The binder covers a surface of a type II toxin-antitoxin system RelE/ParE family toxin from Actinomycetes that is made up of strands, the loops beside them and one face of a helix. Methionines, a proline and a leucine offer nonpolar patches there, among charged side chains and exposed backbone. The binder is a nanobody, numbered sequentially along its chain rather than by an antibody scheme. All structures and outcomes here are computed, so the rankings reflect predictions and not measured affinities.

Target sequence: MHDVVYFRRPDSGVMPGRDYLKTLPTKVRATMVACLMAVAEAPPKRFAGGGYWEAMHGEMTGWFEVRVDGKDRMHHRLFCRLDYEAKGHDKPLLVVIAGMSKPFRTRFATSDYASVRELGEEYYAQNPRSIG

Starting design, the initial lead: QVQLQESGGGLVQAGGSLRLSCAASGTTVSTNYMGWYRQAPGKEREFVAAIYTDGSTDYADSVKGRFTISRDNAKNTVYLQMNSLKPEDTAVYYCAVLLRTSYPPITHWYWGQGTQVTVSS

Backbone model:
């Protein structure tokens, strides 16, 4: 069982994943939160998410994403890490690092993924972790 | 600052036509996803039409064959030509652009103020 937490940037206090969720249509946000809670209660690596929860590959190896498609013709994505080394936490963490949306029939740019990975580096750069 | 200004709405009889315009400033229509959305009272905002950076288009099933999205890059303006209008098309119509910052990567929707379209029977 994991605890769901949101990365908080140390200098600014910005929480990219949480702030992203607040921008989503109500049903999309509820579906994403329900997915996070279900995955956190199941072992996340063994969770068969039916397309809602996926391990990422390539340069994003070690990342996971929550995937929700909306009636707004948008793909909505959360980018998550699993953290087993966070000081001050008895349970492993399911960490929401960031979220992004894209129109159907489009791709995130290579630089978008690089920026998500850089936020992940900010998260891991300190322990205890910066969480809000 | 990104701003979108819709115009061209109004009252029209069923079967009639209207052309909506969305003038953009602070962003370029040819390099971004541009969409039209609509919201009727008591309903959620719904997708109507989109034009992609490569010029391809997409439409909601309810408007296919009747509505056409286009853009004029020189005027930095997106259009929605609405033909064979029905009372069910009555709504506030919004132009939207999707932008993403480089770091942190934050997706921003920018919406116009909306223009009312009313189709009388």
């Amino acid at each position: 069982m994991h605890d769901v937490v949101y990365f908080r940037r140390p200098d600014s206090g910005v929480m990219p994943g949480r702030d992203y969720l607040k921008t989503l249509p109500t049903k999309v946000r509820a579906t994403m939160v329900a997915c996070l809670m279900a995955v956190a209660e199941a072992p996340p690596k063994r969770f068969a998410g039916g397309g809602y929860w996926e391990a990422m590959h390539g340069e994003m190896t070690g990342w996971f994403e929550v995937r929700v498609d909306g009636k707004d013709r948008m793909h909505h994505r959360l980018f998550c890490r699993l953290d087993y080394e966070a000081k001050g936490h008895d349970k492993p963490l399911l960490v929401v690092i960031a979220g992004m949306s894209k129109p159907f029939r489009t791709r995130f740019a290579t630089s978008d993924y690089a920026s998500v990975r850089e936020l992940g580096e900010e998260y891991y750069a300190q322990n205890p972790r910066s969480i809000g | 600052q990104v701003q979108l200004q819709e115009s061209g709405g109004g009252l029209v009889q069923a079967g009639g036509s209207l052309r909506l315009s969305c003038a953009a400033s602070g962003t370029t229509v040819s390099t971004n996803y541009m969409g039209w959305y609509r919201q009727a009272p008591g309903k959620e905002r719904e997708f109507v039409a989109a034009i992609y950076t490569d010029g391809s288009t997409d439409y909601a099933d309810s408007v296919k064959g009747r509505f056409t999205i286009s853009r004029d890059n020189a005027k930095n303006t997106v259009y929605l030509q609405m033909n064979s209008l029905k009372p069910e098309d009555t709504a506030v119509y919004y132009c939207a652009v999707l932008l993403r910052t480089s770091y942190p990567p934050i997706t921003h929707w920018y919406w116009g103020q909306g223009t009312q379209v009313t189709v009388s029977s």

Trial 1 changes binder tyrosine 103 to glutamate, for a large predicted loss. In CDR3 of the current lead, Tyr103 lies against the target's Ser115, Glu118 and Leu119, and hydrogen bonds to the Leu119 backbone and to Glu122. The variant cannot be placed reliably on the target. With the rest of the loop unchanged, glutamate probably fails to make up for the ring's packing.

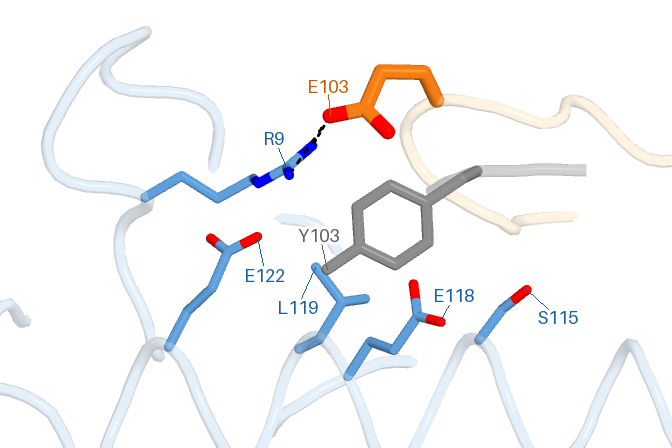
Binder tyrosine 103 to glutamate near target Arg9, Glu118, Leu119 and Glu122, with the old side chain gray, the new one orange and target residues blue. These views use one predicted model apiece and draw its polar contacts as dashes; the description keeps to bonds found in a majority of the models.

Trial 2, binder tyrosine 33 to lysine, ranks far lower. This CDR1 ring rests on the target's Pro103, a common pairing of an aromatic face with proline. No dependable pose emerges for the lysine variant, whose flexible, charged side chain is presumably a poor cover for that spot.

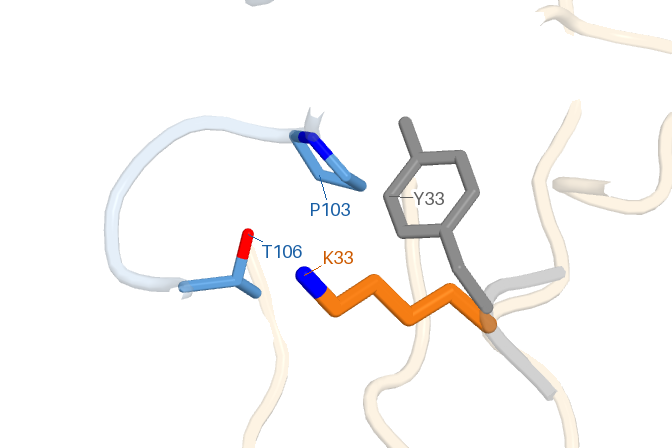
Binder tyrosine 33 to lysine, overlaid on the earlier pose, beside target Pro103 and Thr106.

Trial 3 combines binder tyrosine 52 to threonine, arginine 100 to lysine and proline 105 to aspartate, and is predicted to destabilize the complex severely. Tyr52 in CDR2 packs against target Arg105 and Thr106 and hydrogen bonds to the Phe104 backbone. In CDR3, Arg100 forms a salt bridge with target Asp112, while Pro105 touches target Met100, Ser115 and Leu119. The variant's pose is uncertain, and any of these substitutions could be responsible.

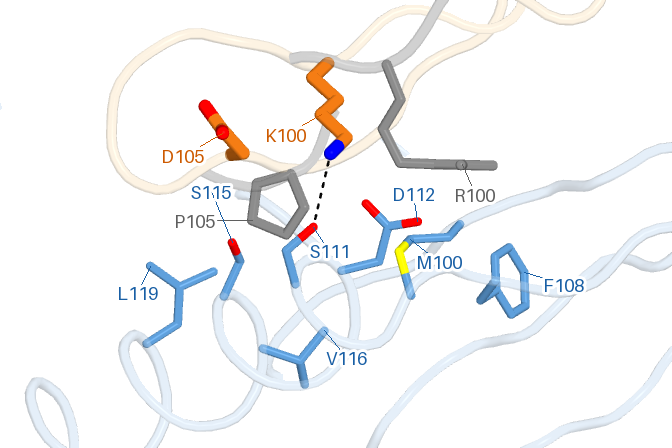
Binder proline 105 to aspartate and arginine 100 to lysine, with target Met100, Phe108, Asp112, Ser115 and Leu119.

In trial 4, binder threonine 57 to glutamate, arginine 100 to tyrosine and tyrosine 103 to methionine together bring a steep predicted loss. The backbone of Thr57, in CDR2, hydrogen bonds to target Arg105. The other two substitutions remove the charge that pairs with target Asp112 and the ring that lies on its helix. No trustworthy complex results, and the effects cannot be separated.

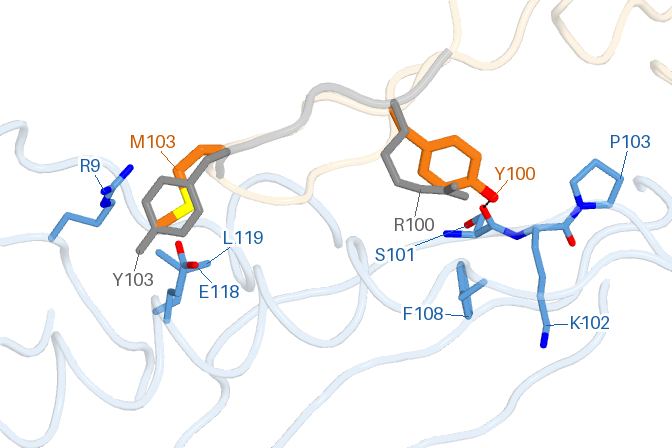
Binder arginine 100 to tyrosine and tyrosine 103 to methionine, with target Ser101, Phe108, Glu118 and Leu119.

Trial 5 makes the single substitution of binder arginine 100 to alanine, which ranks far below the current lead. Besides pairing with target Asp112, the arginine packs against Met100 and Phe108 and hydrogen bonds to the Ser101 backbone. Alanine has neither the reach nor the charge to do the same, which plausibly explains why the variant has no well-defined pose.

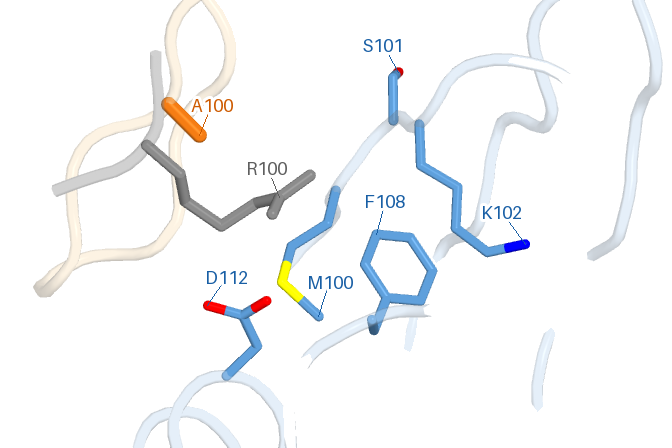
Binder arginine 100 to alanine among target Met100, Ser101, Phe108 and Asp112.

With binder tyrosine 103 to arginine, trial 6 gives a large predicted loss. In principle arginine could pair with the target's Glu118 or Glu122, but the model settles on no arrangement that would show this. A complementary charge is apparently not enough to replace the ring's fit against the helix.

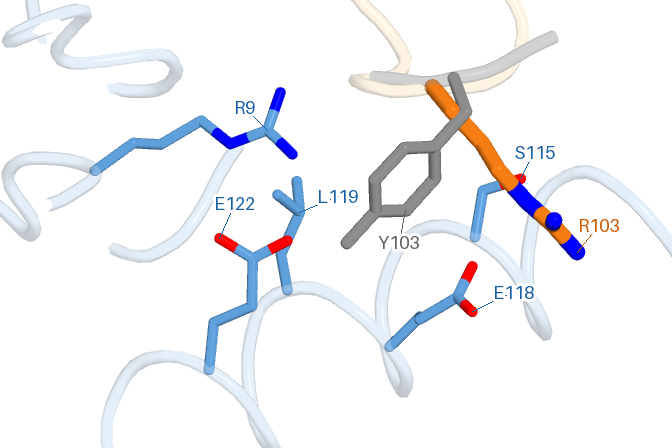
Binder tyrosine 103 to arginine near target Arg9, Glu118, Leu119 and Glu122.

Trial 7, binder leucine 98 to glutamate, is predicted to destabilize the complex greatly. This CDR3 leucine sits against the target's Met74 and Pro103, both nonpolar. The variant's placement is unreliable, perhaps because a carboxylate would have to shed water there without gaining a charged partner.

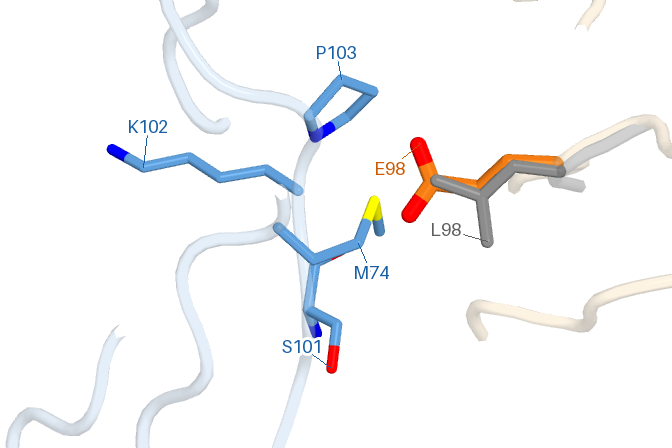
Binder leucine 98 to glutamate, overlaid on the earlier pose, with target Met74, Ser101, Lys102 and Pro103.

Trial 8 takes binder leucine 98 to lysine and also ranks much lower. The packing on target Met74 and Pro103 again gives way to an uncertain pose. Since both signs of charge fare badly, the likely requirement is a nonpolar side chain.

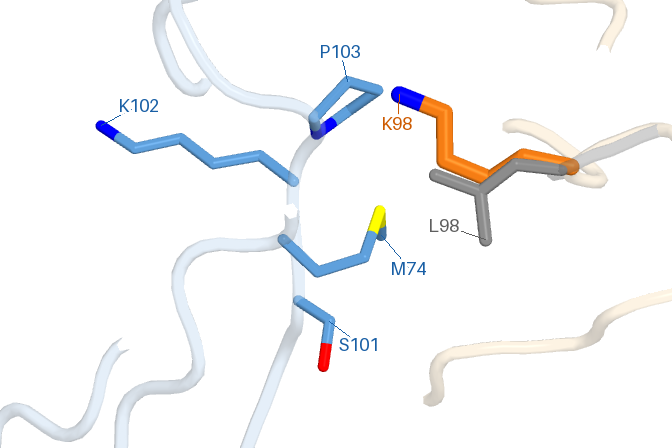
Binder leucine 98 to lysine, overlaid on the earlier pose, with target Met74, Ser101, Lys102 and Pro103.

In trial 9, binder tyrosine 103 to glutamine produces a heavy predicted loss. Glutamine can form hydrogen bonds, but it lacks the broad face that tyrosine sets against target Ser115, Glu118 and Leu119, and no convincing complex is found. Acidic, basic and neutral replacements all lose when made alone, suggesting that this version of the loop depends on the ring's packing.

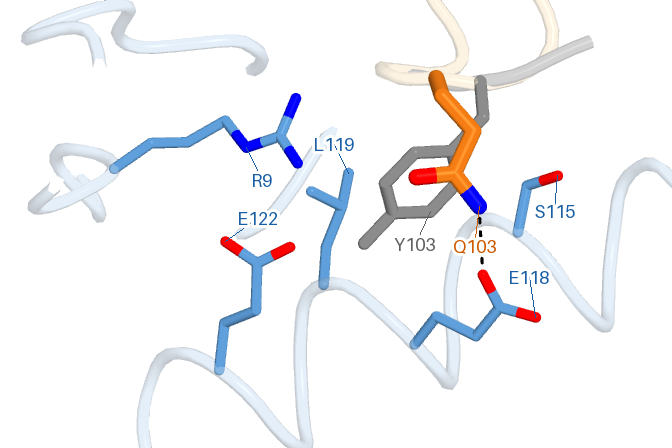
Binder tyrosine 103 to glutamine near target Ser115, Glu118, Leu119 and Glu122.

Trial 10 changes binder aspartate 58 to glutamate, and the design falls far down the ranking. Asp58 in CDR2 forms a salt bridge with the target's Arg73. Glutamate keeps the charge and adds just one methylene, yet the pose becomes doubtful. The pairing may depend on the exact reach of the shorter side chain.

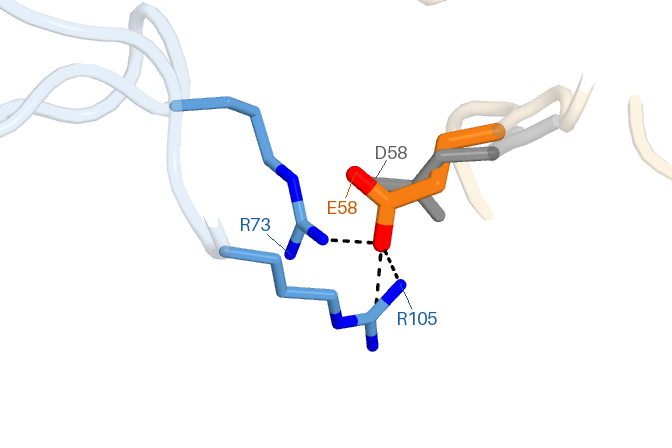
Binder aspartate 58 to glutamate beside target Arg73 and Arg105.

Trial 11 joins binder tyrosine 52 to arginine, threonine 57 to serine and aspartate 58 to serine, for a large predicted loss. In the current lead, these CDR2 residues engage target Arg73 and the loop from Phe104 to Thr106. The variant, which has no reliable pose, drops an acid and adds a base near two target arginines. Repulsion is plausible, although no one substitution can be singled out.

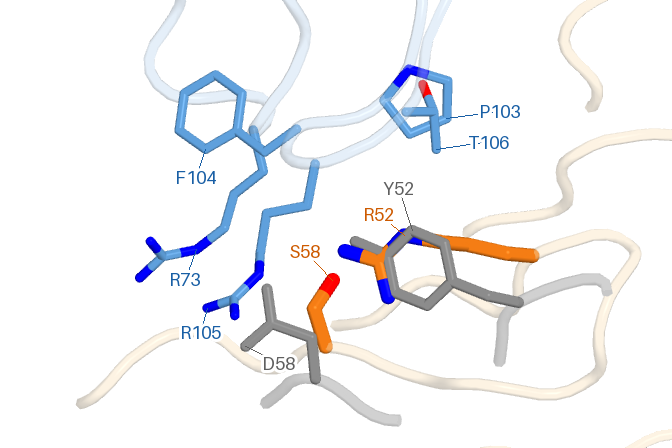
Binder tyrosine 52 to arginine and aspartate 58 to serine, with target Arg73, Phe104, Arg105 and Thr106.

Binder tyrosine 33 to asparagine, in trial 12, is predicted to destabilize the complex sharply. The small amide offers little surface to target Pro103, and the variant's position remains unresolved. Taken with the lysine result, this points to the value of the aromatic ring.

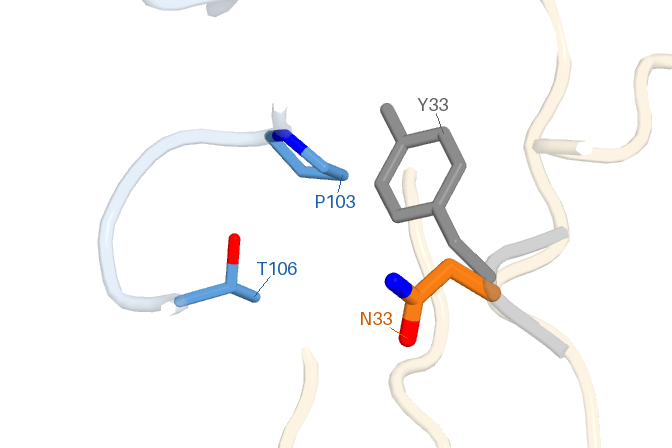
Binder tyrosine 33 to asparagine, overlaid on the earlier pose, beside target Pro103 and Thr106.

Trial 13, binder threonine 57 to tyrosine, ranks much lower. Thr57 bonds to target Arg105 through its backbone, which tyrosine could do equally well, so the contacts do not explain the loss or the lack of a dependable pose. The starting design remains the current lead.

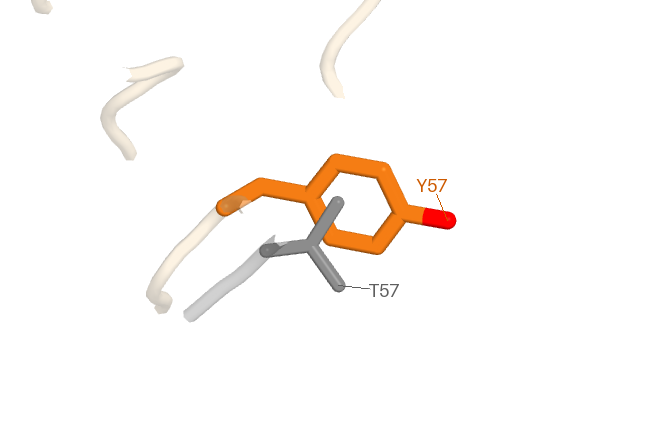
Binder threonine 57 to tyrosine, with no target residue close enough to be drawn.

Trial 14 combines binder leucine 99 to tyrosine, tyrosine 103 to glutamate and isoleucine 106 to phenylalanine, and yields a predicted gain. Position 99 makes no consistent contact with the target before or after. Glu103 gives up the tyrosine's helix contacts and forms a salt bridge with target Arg9. Where Ile106 had no lasting contact, Phe106 packs against target Ala98, Met100, Ser115 and Leu119, while binder Pro105 loses touch with Met100 and Ser115.

The same glutamate loses heavily alone in trial 1, so its effect depends on one or both accompanying substitutions. A reasonable inference is that Phe106 supplies packing between strand and helix, freeing position 103 to pair with target Arg9, but a contribution from Tyr99 cannot be excluded. All three substitutions carry forward into the current lead.

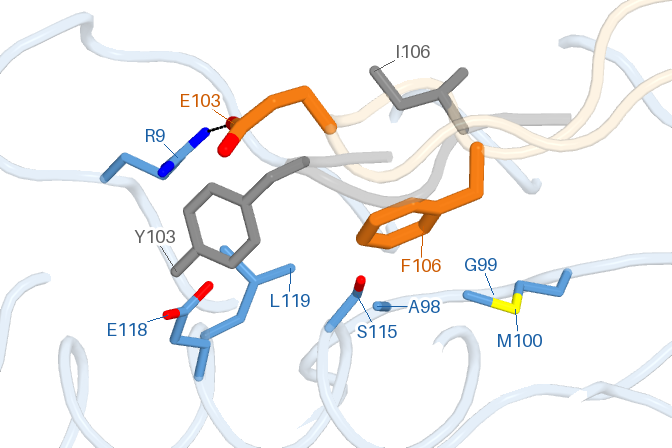
Binder tyrosine 103 to glutamate and isoleucine 106 to phenylalanine, with target Arg9, Ala98, Met100, Ser115 and Leu119.

Trial 15 changes binder histidine 108 to proline, a large predicted loss against the new lead. His108 has no persistent target contact, so lost contacts do not account for the variant's uncertain pose. Proline restricts the backbone and removes an amide hydrogen, which may distort CDR3 between Thr107 and Trp109, both interface residues. The histidine stays.

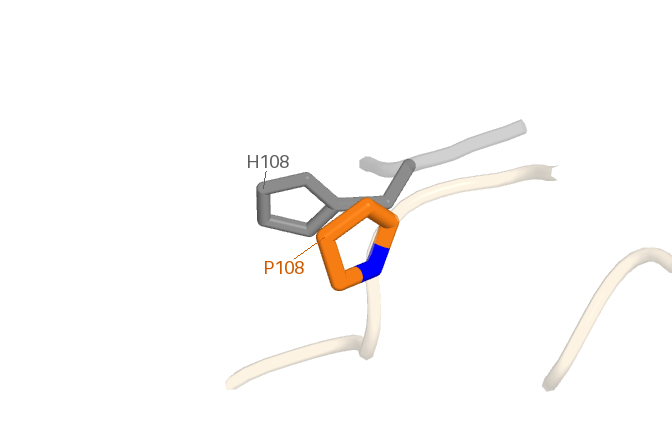
Binder histidine 108 to proline, overlaid on the earlier pose, with no target residue near enough to be drawn.

In trial 16, binder phenylalanine 106 to leucine ranks higher and becomes the current lead. The phenylalanine packs against target Ala98, Met100, Ser115 and Leu119, whereas leucine only grazes these residues, along with Gly99 and Val116. Elsewhere, binder Ser56 gains a hydrogen bond to target Arg105, and binder Tyr37 stops packing against target Asp72. Lighter contact does not obviously explain a gain, though a smaller side chain may let the binder settle more comfortably.

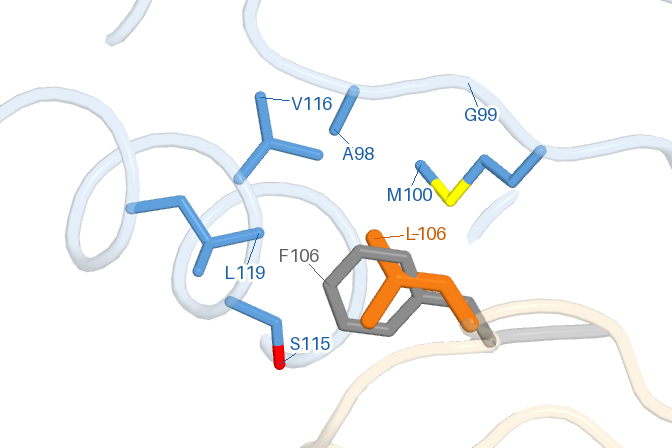
Binder phenylalanine 106 to leucine among target Ala98, Gly99, Met100, Ser115, Val116 and Leu119.

The design from trial 16 is the best overall, ranking far above the start with a confidently predicted interface. It carries leucine 99 to tyrosine, tyrosine 103 to glutamate and isoleucine 106 to leucine.

Final sequence: QVQLQESGGGLVQAGGSLRLSCAASGTTVSTNYMGWYRQAPGKEREFVAAIYTDGSTDYADSVKGRFTISRDNAKNTVYLQMNSLKPEDTAVYYCAVLYRTSEPPLTHWYWGQGTQVTVSS

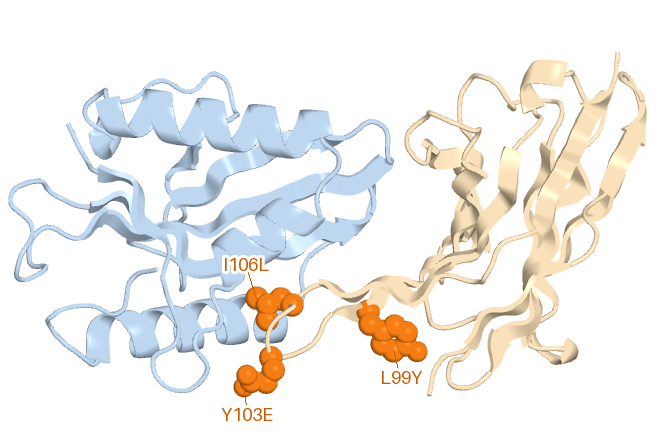
The whole final complex, with the target pale blue, the binder pale orange and side chains that differ from the start as orange spheres.

The predictions favor a binder that covers this target's nonpolar patches and pairs with its charges. Binder position 33 suits an aromatic ring over target Pro103, and position 98 a nonpolar side chain against Met74, which binder Trp109 also covers. Arg100 supplies a long, basic side chain that reaches target Asp112, Phe108 and the Ser101 backbone, and Asp58 a short acid for target Arg73. Binder Tyr52, Ser56 and Thr57 hold the target loop around Arg105, while framework Tyr37 and Phe47 meet target Asp72, though several of these are never varied alone.

Near the target's helix, the favored arrangement has binder Glu103 paired with target Arg9, Pro104 against target Pro16 and Leu119, and leucine in preference to phenylalanine at 106, with Tyr99 also present. The predictions argue against replacing Tyr103 with a polar or charged residue on its own, putting a charge at 98, trading the ring at 33 for a polar side chain, truncating Arg100 or lengthening Asp58. Tyrosine at 57 and proline at 108 are also disfavored, even though neither displaces a side chain with a steady hold on the target.